The target is a DUF934 domain-containing protein from Alphaproteobacteria.

Target sequence: MSVIVTDAGFGPDGFNAGFAAPGEQLPGQGVDVPNDADVVAIFDTVKDAAVIRIPFPSSADGRGFSIASRLRDLGYKGTLRAQGHVIAEQYRKARGSGFDEVEIDDTLAARQPEPQWKPVQTQRYQSKFRRSA

Starting minibinder: SEEEFEEQKQRLIRMMRRLQRELRRLRASRNAKSPRTQRKIRRIRRKLRRARRLIEKLMANPSDEAFEEVVEVLQ

Here is the predicted structure of the unmutated complex.
């Protein structure tokens, strides 16, 4: 069973349409984009997916952060999900790379309970400029 | 009618799901890396890509002609 981590904390996976490889997805399905994908080459194939999920086979493998950032740079508007071995200390980086949520299994959720995952929303220089502008 | 359209849409999705299952079968086979199996995989992937694009158009502007175009691609 997996847990979905967002700014709101832990929650169930509400996305039931399933995932397919790029170009093989049915209408409404999400897409599993590999962490070594040629994002430019596949973008037209995945850009309309409601959810793109990018694997993290270990916490030391940061390639998924680059994939997410490149998808956002190309204009992807849907939900980006990091899936696998993402630890609580990486949550802010995942959000900054463009991820909306993180999918972890029950083992990781037990090792790092929900309070460890809450993002820190402090800006270092907020007195120098307005955030909403 | 909207009920007929929804039935047709679900039929198309079932046809596409059958193609997804065939891809999984081909990739699990002992012949998965053979040129013949790879050609089959590429053909099915092309059908799914074309059908998906046509279904997007069908959803925006429903018509019997658009529906038949998707069926033709999936066959």
């Amino acid at each position: 069973m997996s847990v979905i981590v967002t700014d709101a904390g832990f929650g169930p996976d509400g996305f039931n349409a399933g995932f397919a490889a790029p170009g093989e997805q049915l209408p409404g399905q999400g897409v599993d984009v590999p962490n070594d994908a040629d994002v430019v080459a596949i973008f037209d194939t995945v850009k309309d997916a409601a959810v793109i999920r990018i694997p993290f086979p270990s916490s030391a493998d940061g390639r998924g952060f680059s994939i997410a950032s490149r998808l956002r740079d190309l204009g992807y508007k849907g939900t980006l999900r990091a899936q696998g071995h993402v630890i609580a200390e990486q949550y802010r980086k995942a959000r900054g790379s463009g991820f909306d949520e993180v999918e972890i299994d029950d083992t990781l959720a037990a090792r790092q309970p929900e309070p460890q995952w809450k993002p820190v929303q402090t800006q270092r220089y907020q007195s120098k400029f307005r955030r909403s502008a | 009618s909207e009920e007929e359209f929804e039935e047709q849409k679900q039929r198309l999705i079932r046809m596409m799901r059958r193609l997804q299952r065939e891809l999984r079968r081909l990739r699990a086979s002992r012949n998965a890396k053979s040129p013949r199996t790879q050609r089959k995989i590429r053909r099915i992937r092309r059908k799914l890509r074309r059908a998906r694009r046509l279904i997007e158009k069908l959803m925006a502007n429903p018509s019997d002609e658009a529906f038949e175009e998707v069926v033709e691609v999936l066959q």

All structures here are predicted, and every change in binding is computed from them rather than measured.

## Design 1: R17→L

Binder R17, on helix 1, lies against target L26. With R17→L, computed binding goes down, so the starting design remains the incumbent. The leucine only grazes target Q29, and binder R45 loses its hydrogen bond to the backbone of target P22. In this setting, the shorter side chain apparently cannot replace the packing of arginine's long stem.

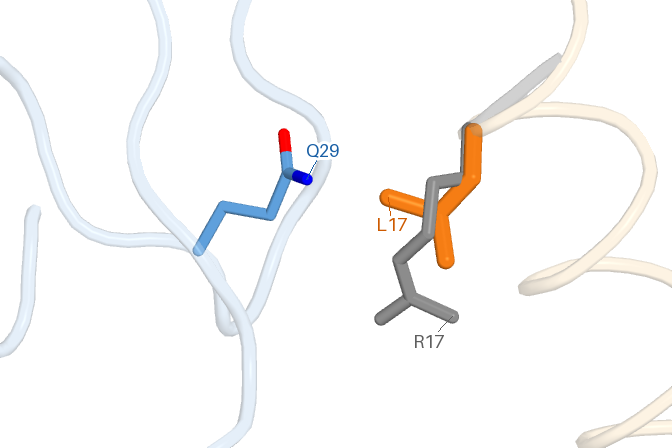
R17→L near target Q29, with the old binder overlaid on the new pose, the old side chain gray, the new one orange and the target blue. Dashes in these pictures mark polar contacts in a single prediction; the text follows the consensus of the predictions, so the two can differ.

## Design 2: M16→A, R17→L, I55→L, S63→T

Binder M16 touches target L26 and P27, R17 touches target L26, and I55 meets target P27, while S63 sits in a loop without steady contact. Predicted affinity is higher, and this becomes the incumbent.

Binder A16 and L17 both rest on target L26, L55 brushes it, and T63 stays clear. Binder M59 now reaches target P27, and E56 is no longer near the like charge of target D48, although binder Q20 and L23 lose some packing. Since R17→L alone lowers computed binding, context seems to matter. Less bulk at 16 may let the helices settle differently, but no single mutation can take the credit.

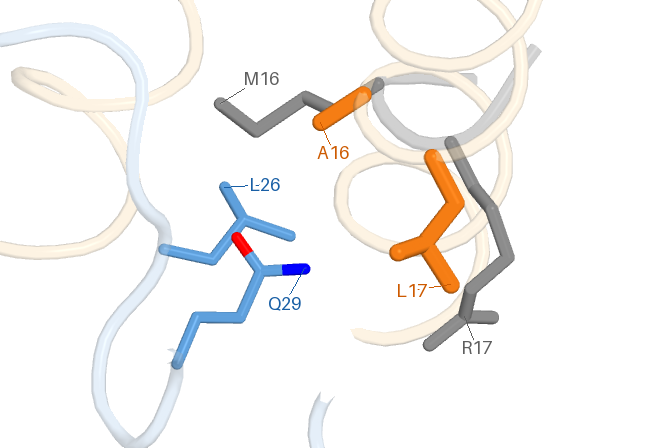
M16→A and R17→L beside target L26 and Q29, with the old binder overlaid on the new pose.

## Design 3: Q20→M, L48→F

Binder Q20 hydrogen-bonds to target Q29 and the backbone of target E24, while L48, on helix 2, leans on that same glutamate. Computed binding drops sharply, and both mutations are discarded. The variant cannot be placed reliably on the target. Methionine lacks glutamine's hydrogen-bonding amide and phenylalanine may crowd target E24, so either could be responsible.

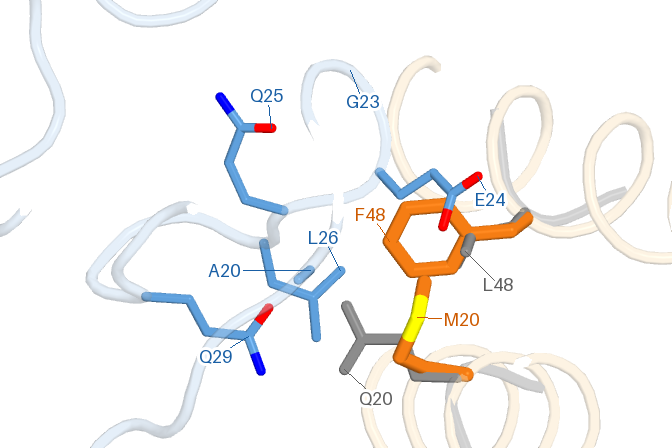
Q20→M and L48→F superimposed on the earlier pose, around target E24, L26 and Q29.

## Design 4: L23→K, R49→A

Both binder residues make only slight contact, L23 with target E24 and R49 with target G23. The variant is expected to be a weaker binder and is not kept.

Binder K23 does form a salt bridge to target E24, but R27 and R45 lose theirs, and A49 still only skims target G23. The lysine seems to compete with the arginines already serving that carboxylate, though the alanine may also contribute.

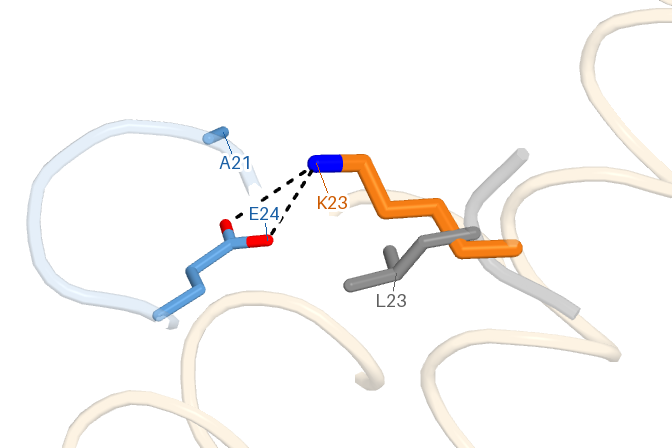
L23→K beside target A21 and E24.

## Design 5: Q20→N, R45→Q, L48→A, R52→S

Target E24 receives a backbone hydrogen bond from binder Q20, a salt bridge from R45 and packing from L48. Binder R52 lies along target G23 to Q25, hydrogen-bonding to the backbone at both ends. The set is predicted to be severely damaging, and the incumbent stays. No dependable binding geometry emerges, plausibly because every replacement is shorter and positive charge is stripped from around an acidic residue.

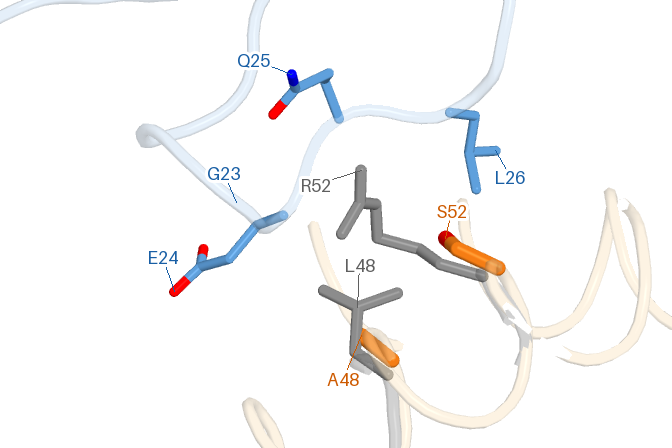
R52→S and L48→A superimposed on the earlier pose, along target G23 to L26.

## Design 6: I13→L, A16→Q, L48→Y, R49→Q

Binder A16 rests on target L26, which I13 just reaches; binder L48 contacts target E24, and R49 grazes target G23. Predicted affinity is much lower, so nothing carries forward.

The binder is modelled in a different position, with L13 on target D73 and L74, Q16 on target V40, and Y48 against target V40 and D38, hydrogen-bonding to the latter. The larger residues at 16 and 48 may not fit the original site, and the new contacts evidently do not compensate.

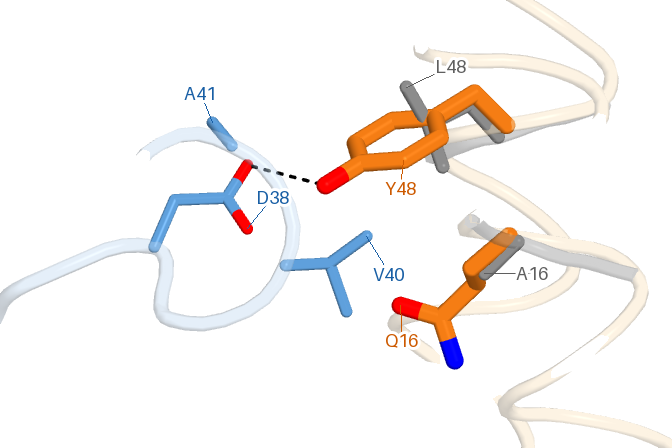
L48→Y and A16→Q near target D38, V40 and A41, with the old binder overlaid on the new pose.

## Design 7: R49→L

Binder R49 has only a glancing contact with target G23. Computed binding goes up with leucine here, giving a new incumbent. L49 settles against target E24. Glutamate has a nonpolar stem behind its charged tip, and leucine probably covers that stem while leaving the carboxylate to binder R27 and R45.

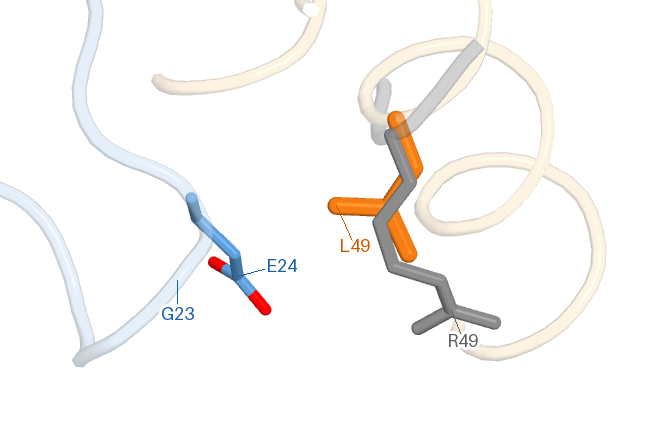
R49→L next to target G23 and E24.

## Design 8: A16→G, L49→I, R52→A, L55→F

In the incumbent, A16, L49 and L55 sit against target L26, E24 and P27 respectively, and binder R52 hydrogen-bonds to the backbone of target G23 and Q25. Together the mutations lower predicted affinity and are dropped.

Binder G16, I49 and A52 keep only faint contacts. F55 holds on to target P27, but binder M59 loses it, while Q20 gains packing on target L26. The missing backbone hydrogen bonds and generally looser fit are likely causes.

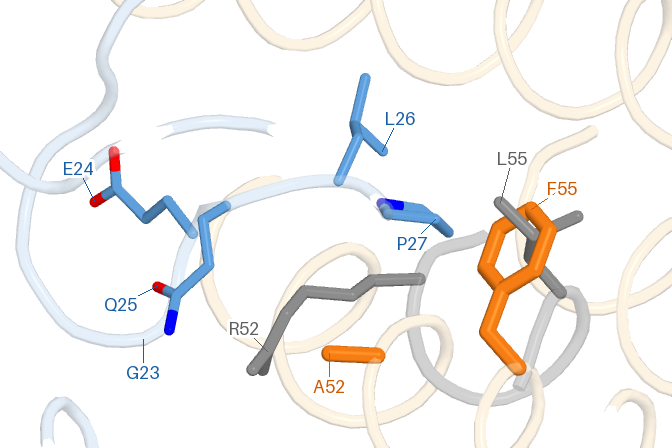
R52→A and L55→F along target G23 to P27.

## Design 9: A16→S, L17→E, L49→H, L55→A

These binder positions supply nonpolar packing: A16 and L17 on target L26, L49 on target E24, and L55 on target P27. The result is expected to be a far weaker binder, and the incumbent stands. Its placement is too uncertain to read contacts from. Polar groups around a leucine and less cover for a proline would both suit this surface poorly.

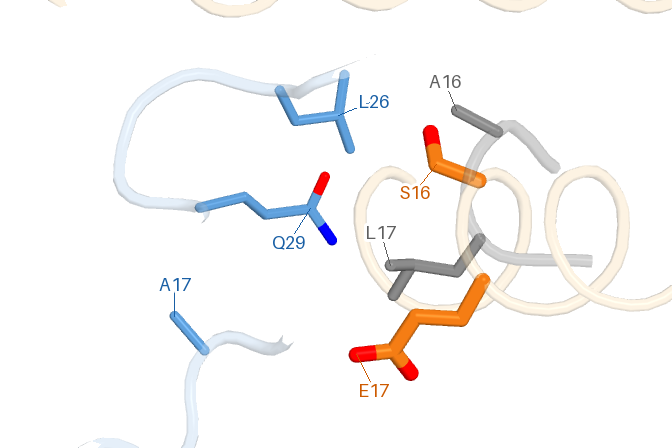
L17→E and A16→S near target A17, L26 and Q29.

## Design 10: A16→R, L23→Y, R45→E, R52→G

Binder A16 contacts target L26, L23 brushes target E24, R45 forms a salt bridge with that glutamate, and R52 grips the neighbouring target backbone. Computed binding falls steeply, and the set is rejected. There is no trustworthy pose, but E45 would face a like charge, glycine removes the backbone grip, and the bulkier residues at 16 and 23 may not fit.

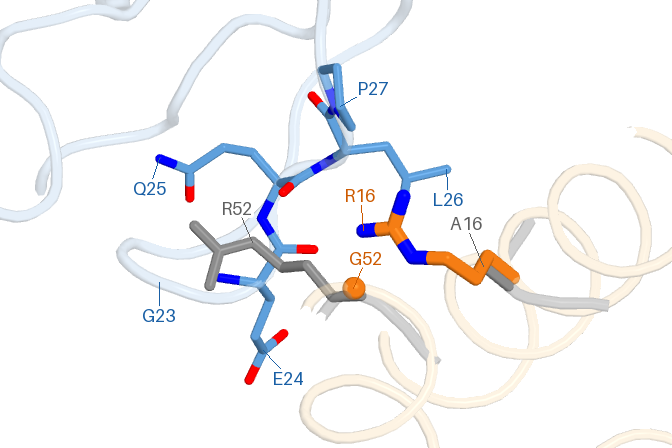
R52→G and A16→R superimposed on the earlier pose, along target G23 to P27.

## Design 11: I13→K, R24→K, R45→M, L55→D

Binder I13 skims target L26, R24 hydrogen-bonds to the backbone of target F19, R45 pairs with target E24, and L55 covers target P27. This combination is predicted to be highly damaging and is set aside. No convincing complex is found. Methionine cannot keep the salt bridge, and aspartate is a poor partner for a proline ring, although the lysines could matter too.

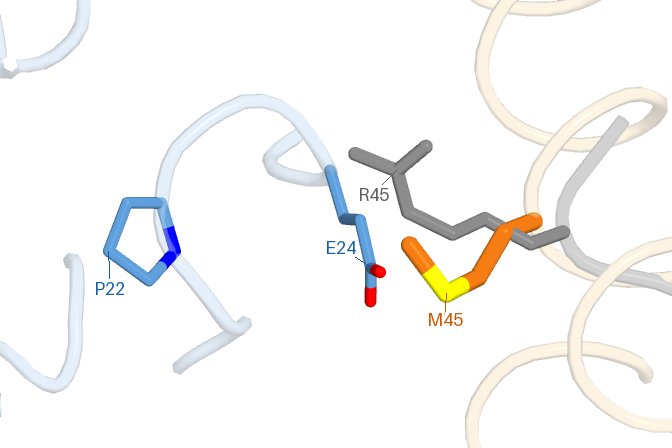
R45→M superimposed on the earlier pose, near target P22 and E24.

## Design 12: E7→R

Binder E7, early in helix 1, has no lasting contact with the target. The charge reversal is predicted to be tolerated, with binding about level, so the incumbent keeps E7. The arginine finds no partner either, suggesting that positive charge does little this far from the interface.

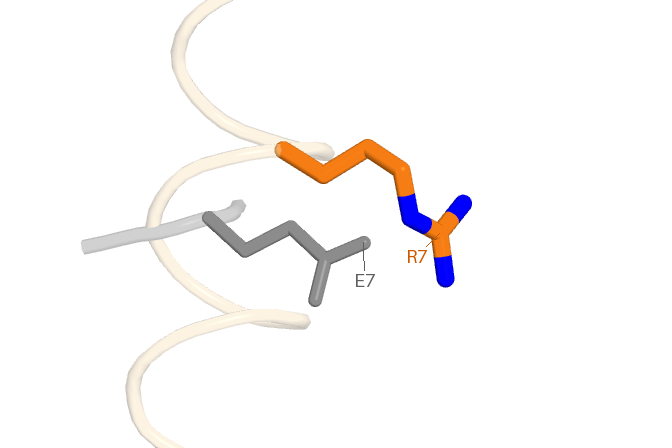
E7→R, with no target residue close enough to draw.

## Design 13: L23→R

Binder L23 only just reaches target E24. With arginine in its place, predicted affinity is far lower, and leucine stays. No reliable pose is available to explain why. As with the lysine in design 4, another cation may disturb the arrangement of binder R27 and R45 around the glutamate.

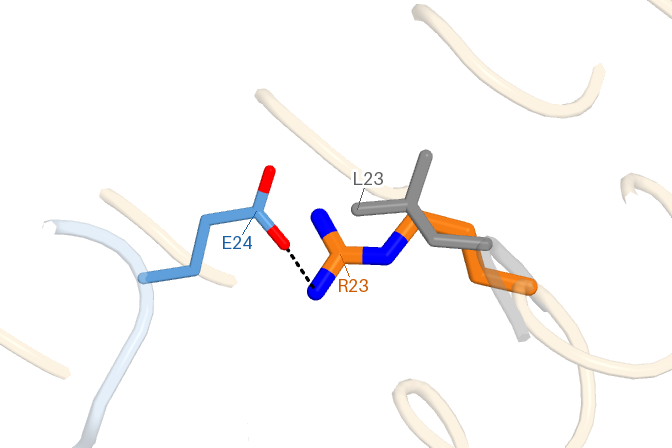
L23→R beside target E24.

## Design 14: L17→M

Binder L17 rests against target L26. Computed binding is essentially unchanged with methionine, and the incumbent is retained. M17 lightly touches target A17, L26 and Q29, so diffuse contact from a flexible chain may roughly make up for leucine's closer packing.

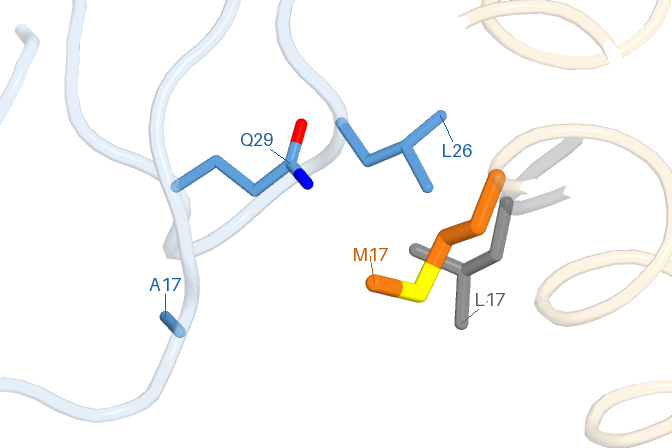
L17→M among target A17, L26 and Q29.

## Design 15: Q20→I, L55→M

Binder Q20 hydrogen-bonds to target Q29 and the target E24 backbone, while L55 lies on target P27. The pair is expected to make a much weaker binder and is not adopted. The binding mode is unresolved. Isoleucine's side chain cannot make glutamine's hydrogen bonds, which makes it the likelier cause, though it is not separated from L55→M.

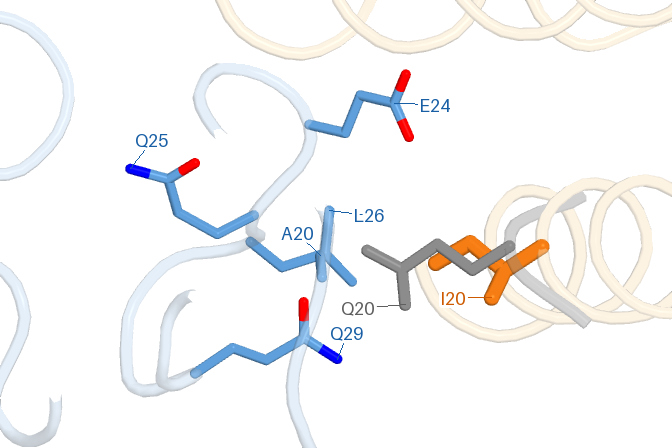
Q20→I superimposed on the earlier pose, near target A20, E24 and Q29.

## Design 16: I13→V, A16→V, L17→I, L49→A

Binder A16, L17 and, more faintly, I13 touch target L26, while L49 leans on target E24. Computed binding goes down, leaving the incumbent in place.

Both valines contact target L26 and binder Q20 picks up target A20, but I17 makes only light contact, A49 has no steady partner, and M59 comes off target P27. Giving up the packing gained in design 7 probably explains part of the decline.

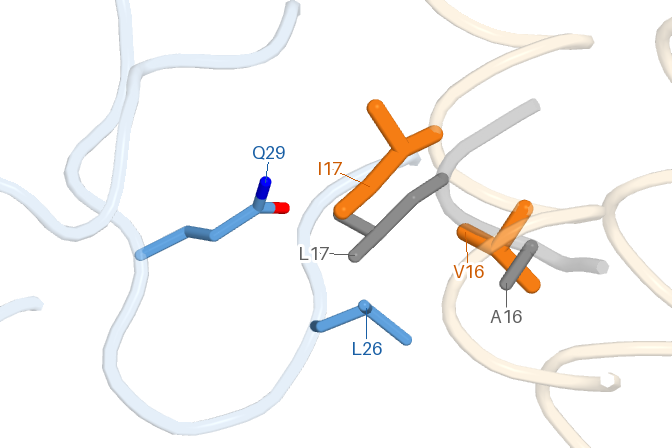
L17→I and A16→V beside target L26 and Q29.

## Design 17: L54→V, E56→I

Neither L54 nor E56, both on binder helix 2, touches the target consistently. The pair is predicted to be advantageous and joins the incumbent. I56 now lies against target P27, while V54 remains out of contact. Extending the nonpolar surface around the proline is the natural explanation, but neither mutation is tested alone.

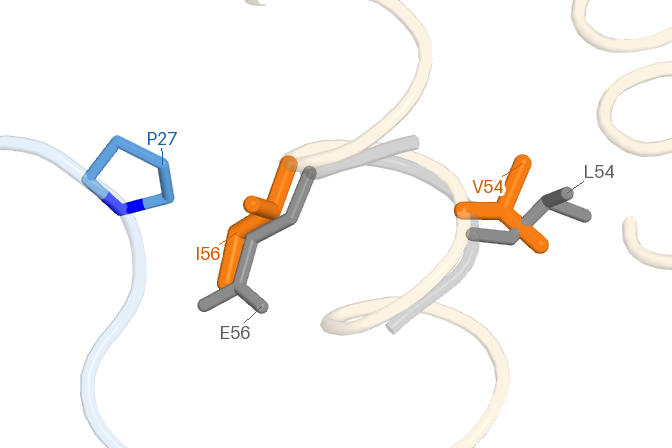
E56→I and L54→V, with target P27.

## Design 18: A16→P, Q20→N

Binder A16 sits on target L26, and Q20 hydrogen-bonds to target Q29 and the backbone of target E24. Predicted affinity is much lower, and neither mutation is kept. The complex cannot be modelled with confidence. Proline may distort helix 1, and asparagine may be too short to reach glutamine's partners.

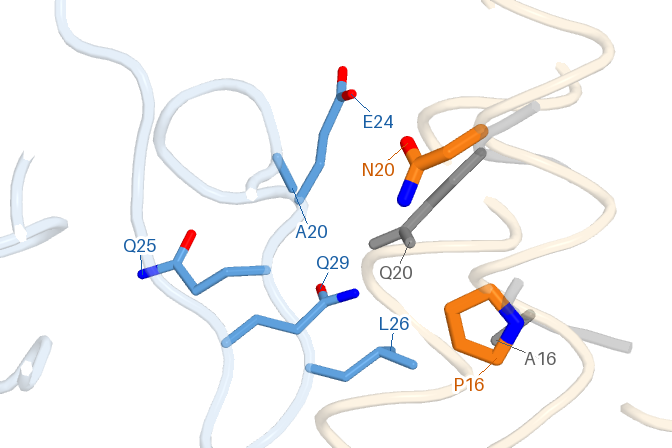
Q20→N and A16→P superimposed on the earlier pose, near target E24, L26 and Q29.

## The final design and what the target wants

The best overall is design 17, which carries M16→A, R17→L, R49→L, L54→V, I55→L, E56→I and S63→T. Its interface is modelled with confidence, and its predicted affinity is far higher than that of the start.

Final sequence: SEEEFEEQKQRLIRMALRLQRELRRLRASRNAKSPRTQRKIRRIRRKLLRARRVLIKLMANPTDEAFEEVVEVLQ

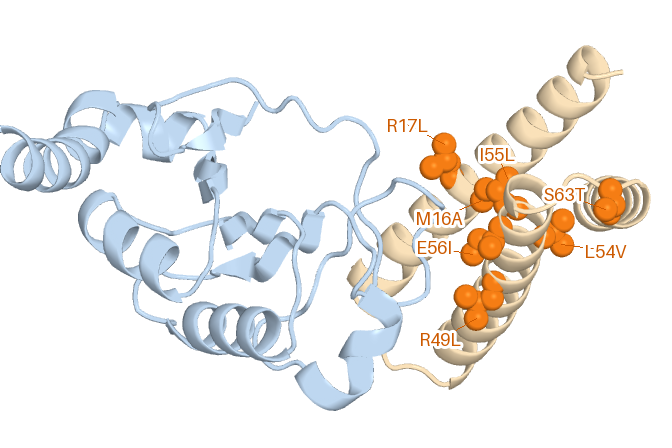
The whole final complex, with the target pale blue, the binder pale orange and side chains that differ from the start as orange spheres.

The predictions favor a binder that holds the target loop from F19 to Q29 through precise polar contacts bordered by nonpolar packing. On the binder, that means arginines at 27 and 45 for the charge of target E24, with leucines at 48 and 49 lying against it. Glutamine at binder position 20 bridges the target E24 backbone and target Q29, and arginine at 52 holds the backbone of target Q25. Every design replacing binder Q20, R45, L48 or R52 has lower computed binding, though always with other mutations present.

Target L26 and P27 appear to prefer aliphatic partners: a small alanine at binder position 16, leucine or methionine at 17, and binder L55, I56 and M59 around the proline. The later predicted gains both accompany swapping a charged binder residue that makes little contact for a nonpolar one that reaches the loop.

The predictions argue against adding positive charge at binder position 23, despite the nearby target glutamate. Less directly, from combined mutations, they disfavor polar residues facing target L26 and P27, aromatic bulk at binder position 48, proline at 16, and shortening the side chains that hydrogen-bond to the target's backbone.